The target is an RNA polymerase sigma factor 70 region 4 type 2 domain-containing protein from Brevundimonas sp.

Target sequence: MTTPKSRPKRRRARSSADVLKAAILRLPTNLRDVFVLHRFGGLTYGEIGSHLGIAPDAAEAAFATALARLARTVRICEE

Starting minibinder sequence: MSYEEALDENLDIGRLILASFPELSEEEKDRKFDEFFAFLREKAADGSIEAIEEARKEFFRRLDREIRAAQQ

Modelled complex:
């Protein structure tokens, strides 16, 4: 009986939630607010804009920037 | 992930979201956090992780609506 070799079988997730939370906390406040309100709070960019006093397009740009920074940070820590 | 780990994670997320509400004082944030905790336990009593996440989003959509109404 042989086990076929395939994709990586195991994820090293021992601190992935901690890594993500730390990365979110390190975001500049304006990026962090938009990210958490949209990704976790479920607010639209218009609602975020009204809440934070920025244009909806600015909220969308801030979310994209935050996401890119978080993705880079998580990727580095997983190496 | 266990239900309790998911609940704990969503509570941490809730604190992050509350920090993004500058209209609330620290005392008001603490009070809203207690309300959020009770809301999650009620809405996700069946142990579903998806129910926890949906309740989180519903709570904060309501909070945002309340704050916007108060600022009229």
């Amino acid at each position: 009986m042989t086990t076929p070799k395939s994709r990586p079988k195991r994820r090293r997730a021992r601190s992935s939630a901690d890594v993500l939370k730390a990365a979110i906390l390190r975001l500049p406040t304006n990026l962090r607010d938009v990210f958490v309100l949209h990704r976790f709070g479920g607010l639209t960019y218009g609602e975020i804009g009204s809440h934070l006093g920025i244009a909806p397009d600015a909220a969308e740009a801030a979310f994209a920037t935050a996401l890119a920074r978080l993705a880079r940070t998580v990727r580095i820590c997983e190496e | 992930m266990s239900y309790e780990e998911a609940l704990d994670e969503n509570l941490d997320i809730g604190r992050l979201i509350l920090a993004s509400f500058p209209e609330l004082s620290e005392e008001e944030k603490d009070r809203k956090f207690d309300e959020f905790f009770a809301f999650l336990r009620e809405k996700a009593a069946d142990g579903s992780i998806e129910a926890i996440e949906e309740a989180r989003k519903e709570f904060f959509r309501r909070l945002d609506r309340e704050i916007r109404a108060a600022q009229q």

All structures and binding outcomes here are computed estimates, and none has been measured.

Q: Does L16V strengthen the binder's hold on the target?

A: No, predicted binding gets much weaker. In the starting sequence, L16 on the binder's first helix rests against target L25. With valine there, the complex cannot be modelled reliably. Valine is also hydrophobic, but it is shorter and less comfortable in a helix, and either difference could matter.

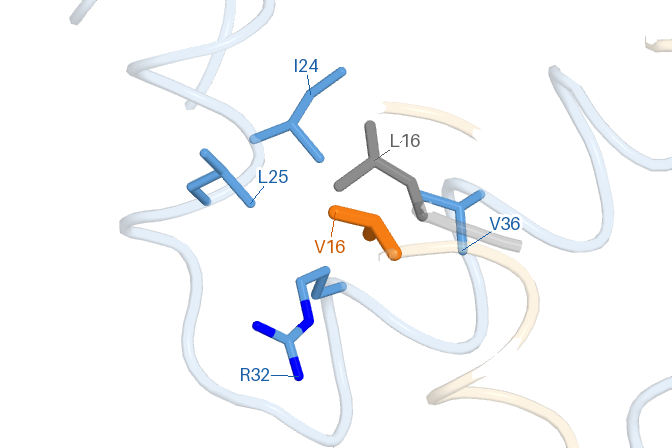
L16V is shown with the old side chain in gray, the new one in orange, and target I24, L25, R32 and V36 in blue. Throughout, dashed lines are the polar contacts of just the one model drawn; a bond that most other predictions lack is treated as absent in the text.

Q: Briefly, what does F21H do to binding?

A: It impairs predicted binding. Binder F21, in the loop after the first helix, lies against target L37 and H51, while the histidine variant has no dependable placement on the target. Histidine keeps a ring but is more polar, so it may be a poorer partner for the target's leucine.

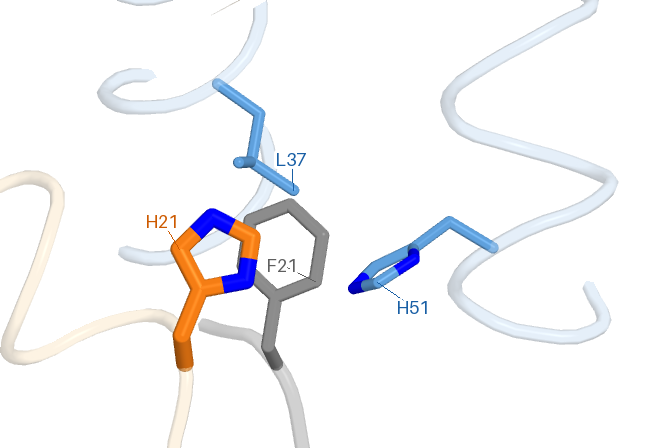
F21H is shown beside target L37 and H51.

Q: Would swapping the parent sequence for the E23Q variant improve the binder?

A: Yes, it is a predicted improvement. E23 in the binder's loop only grazes target H51, whereas Q23 forms a hydrogen bond to that residue's backbone. A glutamine amide can donate a hydrogen bond, which a charged glutamate cannot, and this may explain the gain. Binder R61 also picks up contact with target G42 and a salt bridge to target E47. E23Q joins the parent sequence.

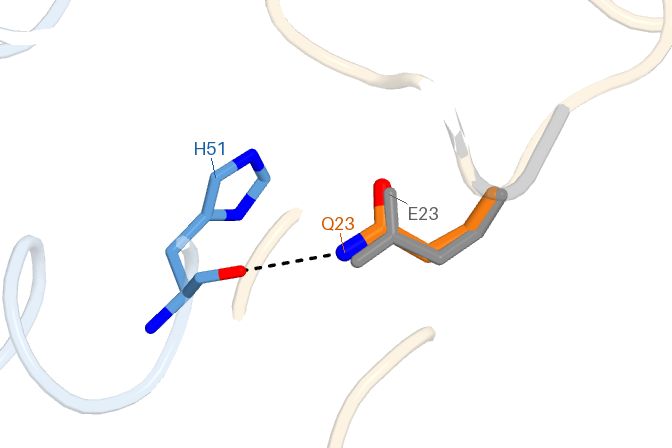
E23Q is shown near target H51, with the old binder superimposed on the new pose.

Q: How would binding shift if the binder took on R56A?

A: It is predicted to weaken sharply. R56, on the binder's third helix, leans on target F40 and hydrogen-bonds to its backbone. Alanine hardly reaches that residue, and its side chain cannot make the bond. Hydrogen bonds from binder S20 to target D33 and from binder Q23 to the backbone of target H51 also disappear, suggesting that the arginine helps seat the whole binder.

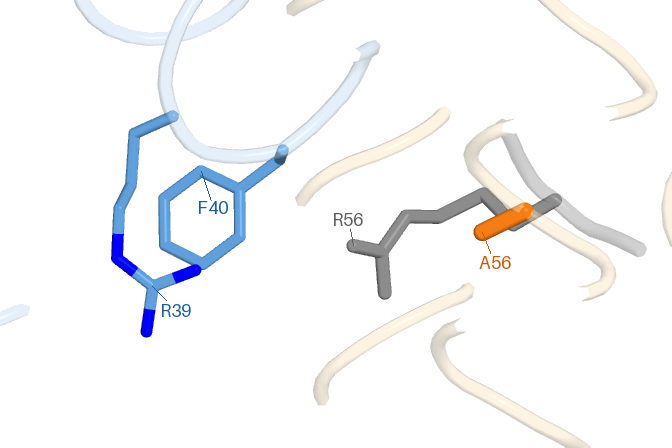
R56A is shown with target R39 and F40.

Q: Up, down or flat: how does F37Y affect binding?

A: Flat, by prediction. Position 37 is on the binder's second helix, and neither phenylalanine nor tyrosine makes lasting contact with the target there. The added hydroxyl apparently has nothing to offer the interface, and the parent sequence keeps F37.

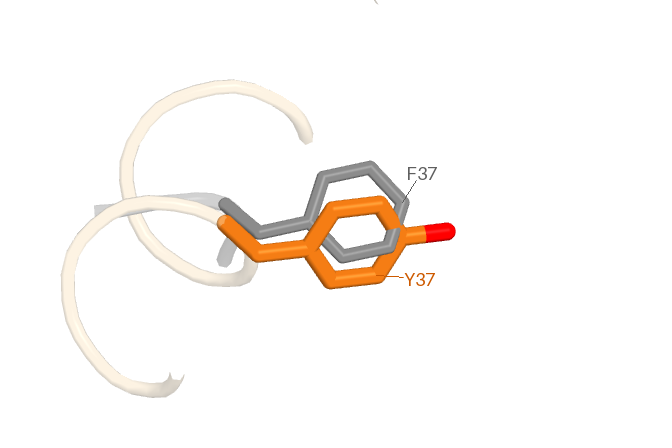
F37Y is shown with no target residue close enough to draw.

Q: Does R56E tighten the binder's grip on the target?

A: No, modelled binding becomes far weaker. The arginine's packing and backbone hydrogen bond at target F40 give way to a complex too uncertain to interpret. Glutamate is shorter, oppositely charged and unable to donate that bond. Taken with the alanine result, this suggests that the site needs both reach and a hydrogen-bond donor.

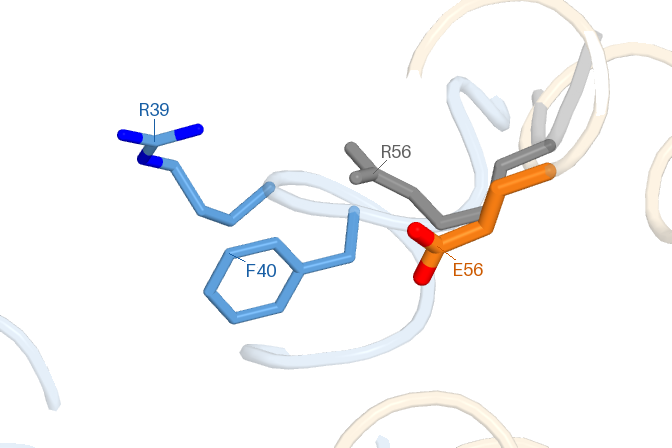
R56E is shown next to target R39 and F40.

Q: In short, what does D64S mean for binding?

A: It improves computed binding. D64, on the binder's third helix, touches target L43 and hydrogen-bonds to target H51. Serine gives up the leucine contact but keeps a hydrogen bond to the histidine. A smaller side chain may simply fit better. Removing a negative charge may also help, since the aspartate sits near target E47 in the starting model. The parent sequence now carries E23Q and D64S.

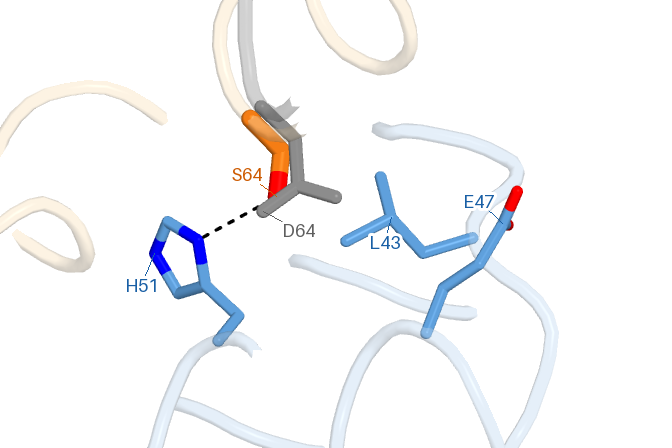
D64S is shown among target L43, E47 and H51.

Q: Would the S64H variant be an upgrade on the parent sequence?

A: No, it is a predicted setback. Histidine keeps a hydrogen bond to target H51 and adds packing against target L43, E47 and H51. Elsewhere, binder D12 gains a salt bridge to target K21, while binder R61 loses contact with target L43. The ring may crowd that arginine, and the extra contacts do not add up to a better design.

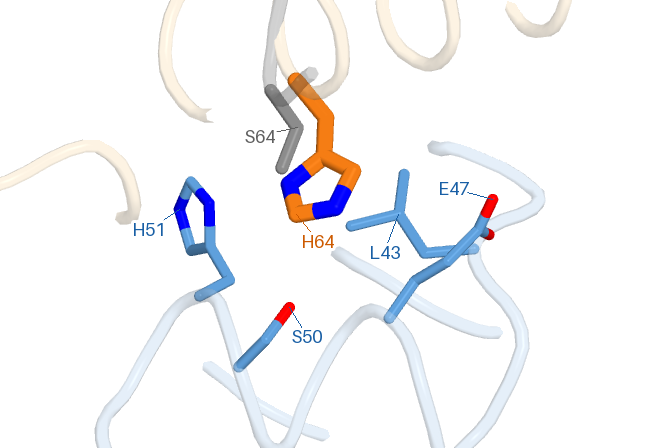
S64H is shown with target L43, E47, S50 and H51.

Q: How would binding change with K32R in the binder?

A: It is expected to stay about the same. Neither lysine nor arginine at this second-helix position engages the target consistently. The mutation also preserves the positive charge, so the interface probably feels little difference. The lysine stays.

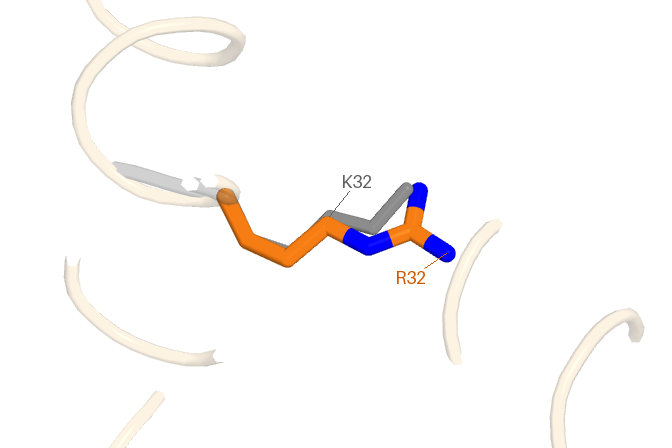
Binder mutation K32R is shown with no target residue in drawing range.

Q: Is binding up, down or flat with D8E?

A: The prediction is flat. Position 8, on the binder's first helix, has no persistent target partner with either acidic side chain. Binder L16 gains a contact with target F40, but no clear benefit follows, and the mutation is not kept.

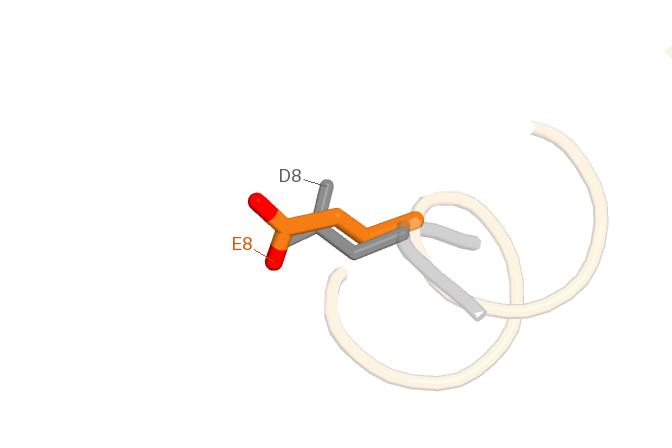
D8E is shown with no target residue near enough to include.

Q: Does L16Y make the binder hold on more firmly?

A: No, predicted binding gets weaker. In the current parent sequence, L16 nestles against target L25 and V36, but tyrosine retains only the L25 contact. With smaller valine and larger tyrosine both faring worse, this hydrophobic patch seems to suit the size and shape of leucine.

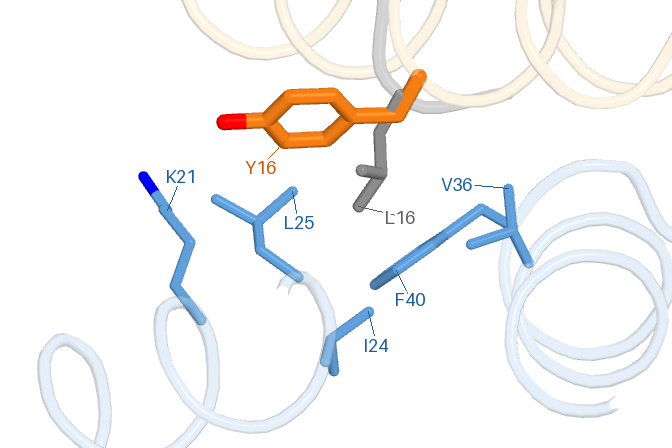
L16Y is shown with target K21, I24, L25, V36 and F40.

Q: How does F21N affect binding?

A: It severely impairs modelled binding. Asparagine trades the phenylalanine's packing against target L37 and H51 for a hydrogen bond to H51. Binder S20 loses its backbone hydrogen bond with target H51, and binder R61 leaves target L43. New contacts from binder D12, S64 and I67 to target K21, L43 and H51, respectively, do not compensate. Like the histidine variant, this points to a need for hydrophobic bulk at binder position 21.

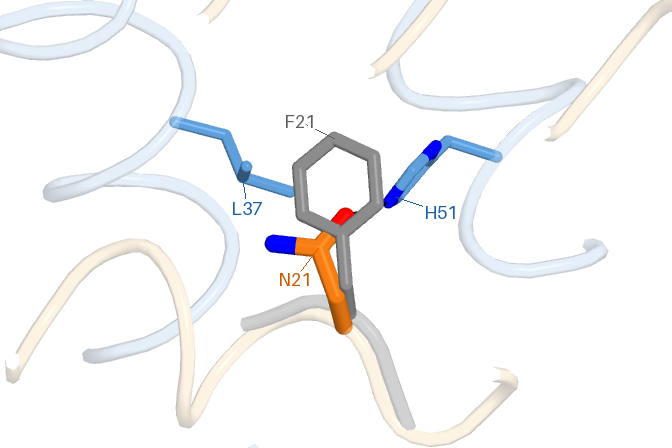
F21N is shown alongside target L37 and H51.

Q: Would replacing the parent sequence with the D12R variant be a step forward?

A: No, it is predicted to be a lateral change, and it is not adopted. D12, on the binder's first helix, only brushes target K21, and arginine puts a like charge near that lysine. Meanwhile, binder E9 forms a salt bridge with the same lysine and binder L16 meets target F40, which may offset any repulsion.

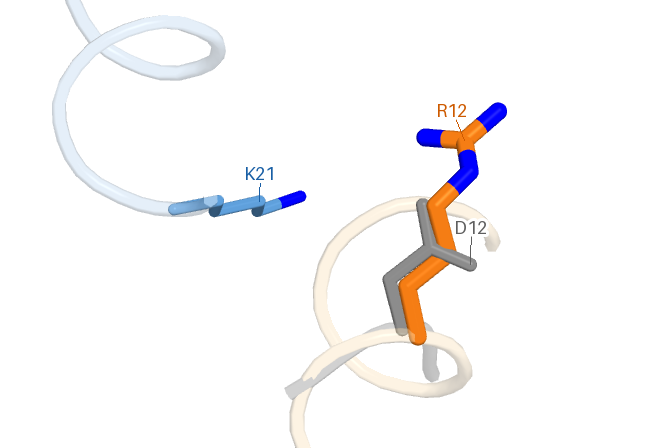
D12R is shown near target K21.

Q: Which way would binding move if the binder took on K57G?

A: It is expected to weaken. K57, on the binder's third helix, lies across target G41 and G42, whereas glycine makes only glancing contact with G41. The long lysine side chain probably covers backbone left exposed by the target's glycines. Glycine may also make the binder's helix less stable.

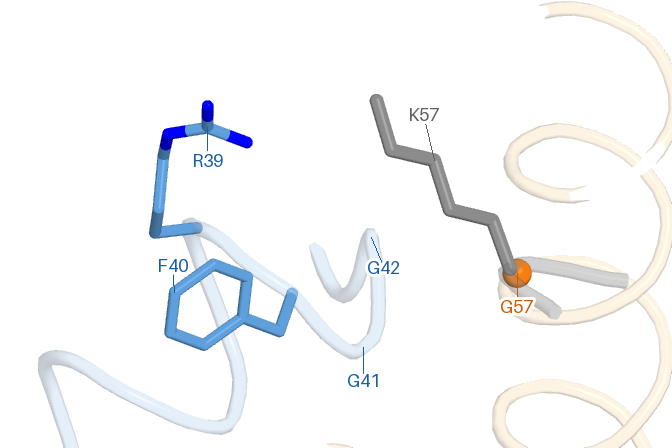
K57G is shown with target R39, F40, G41 and G42.

Q: Up, down or flat: what does F37Y do now that the parent sequence includes D64S?

A: Computed binding is flat again. Neither ring at binder position 37 finds a steady partner on the target, and the parent sequence is unchanged.

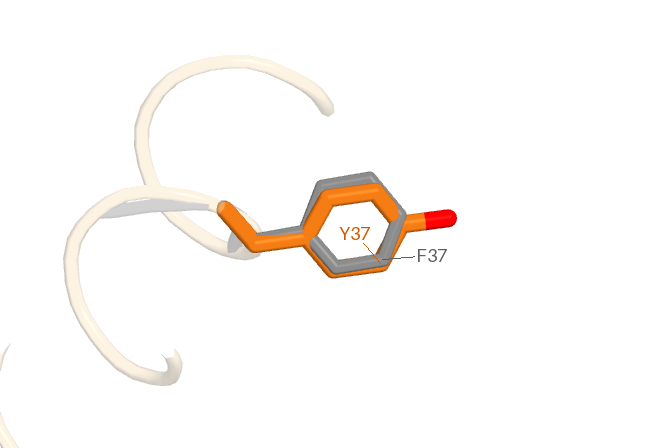
F37Y is shown with the old binder superimposed on the new pose and no target residue close enough to draw.

Q: Does P22N strengthen the binder's attachment to the target?

A: No, predicted binding falls steeply. Binder P22 scarcely meets target H51, yet the asparagine variant yields no trustworthy binding arrangement. Direct contacts do not explain so large a loss. Proline restricts the backbone, so it may shape the loop that presents binder F21 and Q23 to the target.

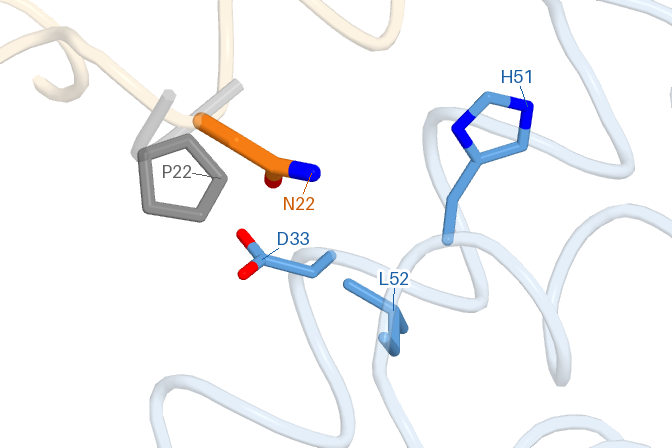
P22N is shown with target D33, H51 and L52.

Q: Which design comes out best overall?

A: The variant carrying E23Q and D64S does. It is predicted to bind far better than the starting sequence, and its interface is modelled with confidence.

Final sequence: MSYEEALDENLDIGRLILASFPQLSEEEKDRKFDEFFAFLREKAADGSIEAIEEARKEFFRRLSREIRAAQQ

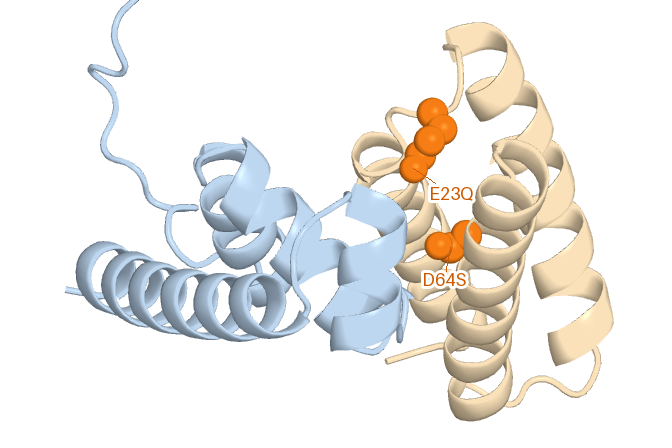
The final complex is shown with the target in pale blue, the binder in pale orange, and the side chains changed by E23Q and D64S as orange spheres.

Q: What does this target want from a binder?

A: The predictions favor hydrophobic side chains at binder I13, L16, I17 and F21, covering target L25, V36, L37 and F40. Leucine at 16 and phenylalanine at 21 outperform the replacements tried, while the isoleucines are untested. They also favor arginine at binder position 56, to pack against target F40 and bond to its backbone, and a long side chain such as lysine at 57, over target G41 and G42.

Around target H51, the predictions favor neutral hydrogen-bonding residues on the binder: glutamine at 23 and a small serine at 64, with proline retained at 22. The modelled interface also includes binder S20 bonding to target D33 and H51, binder R61 pairing with target E47, and binder R68 resting on target S50, though no mutation tests these directly.

The changes to avoid, as predicted, are resizing binder L16, making F21 polar, replacing P22, shortening R56 or reversing its charge, removing the K57 side chain, and putting an acid or a bulky ring at 64. The mutations tried at binder positions 8, 12, 32 and 37 make little predicted difference.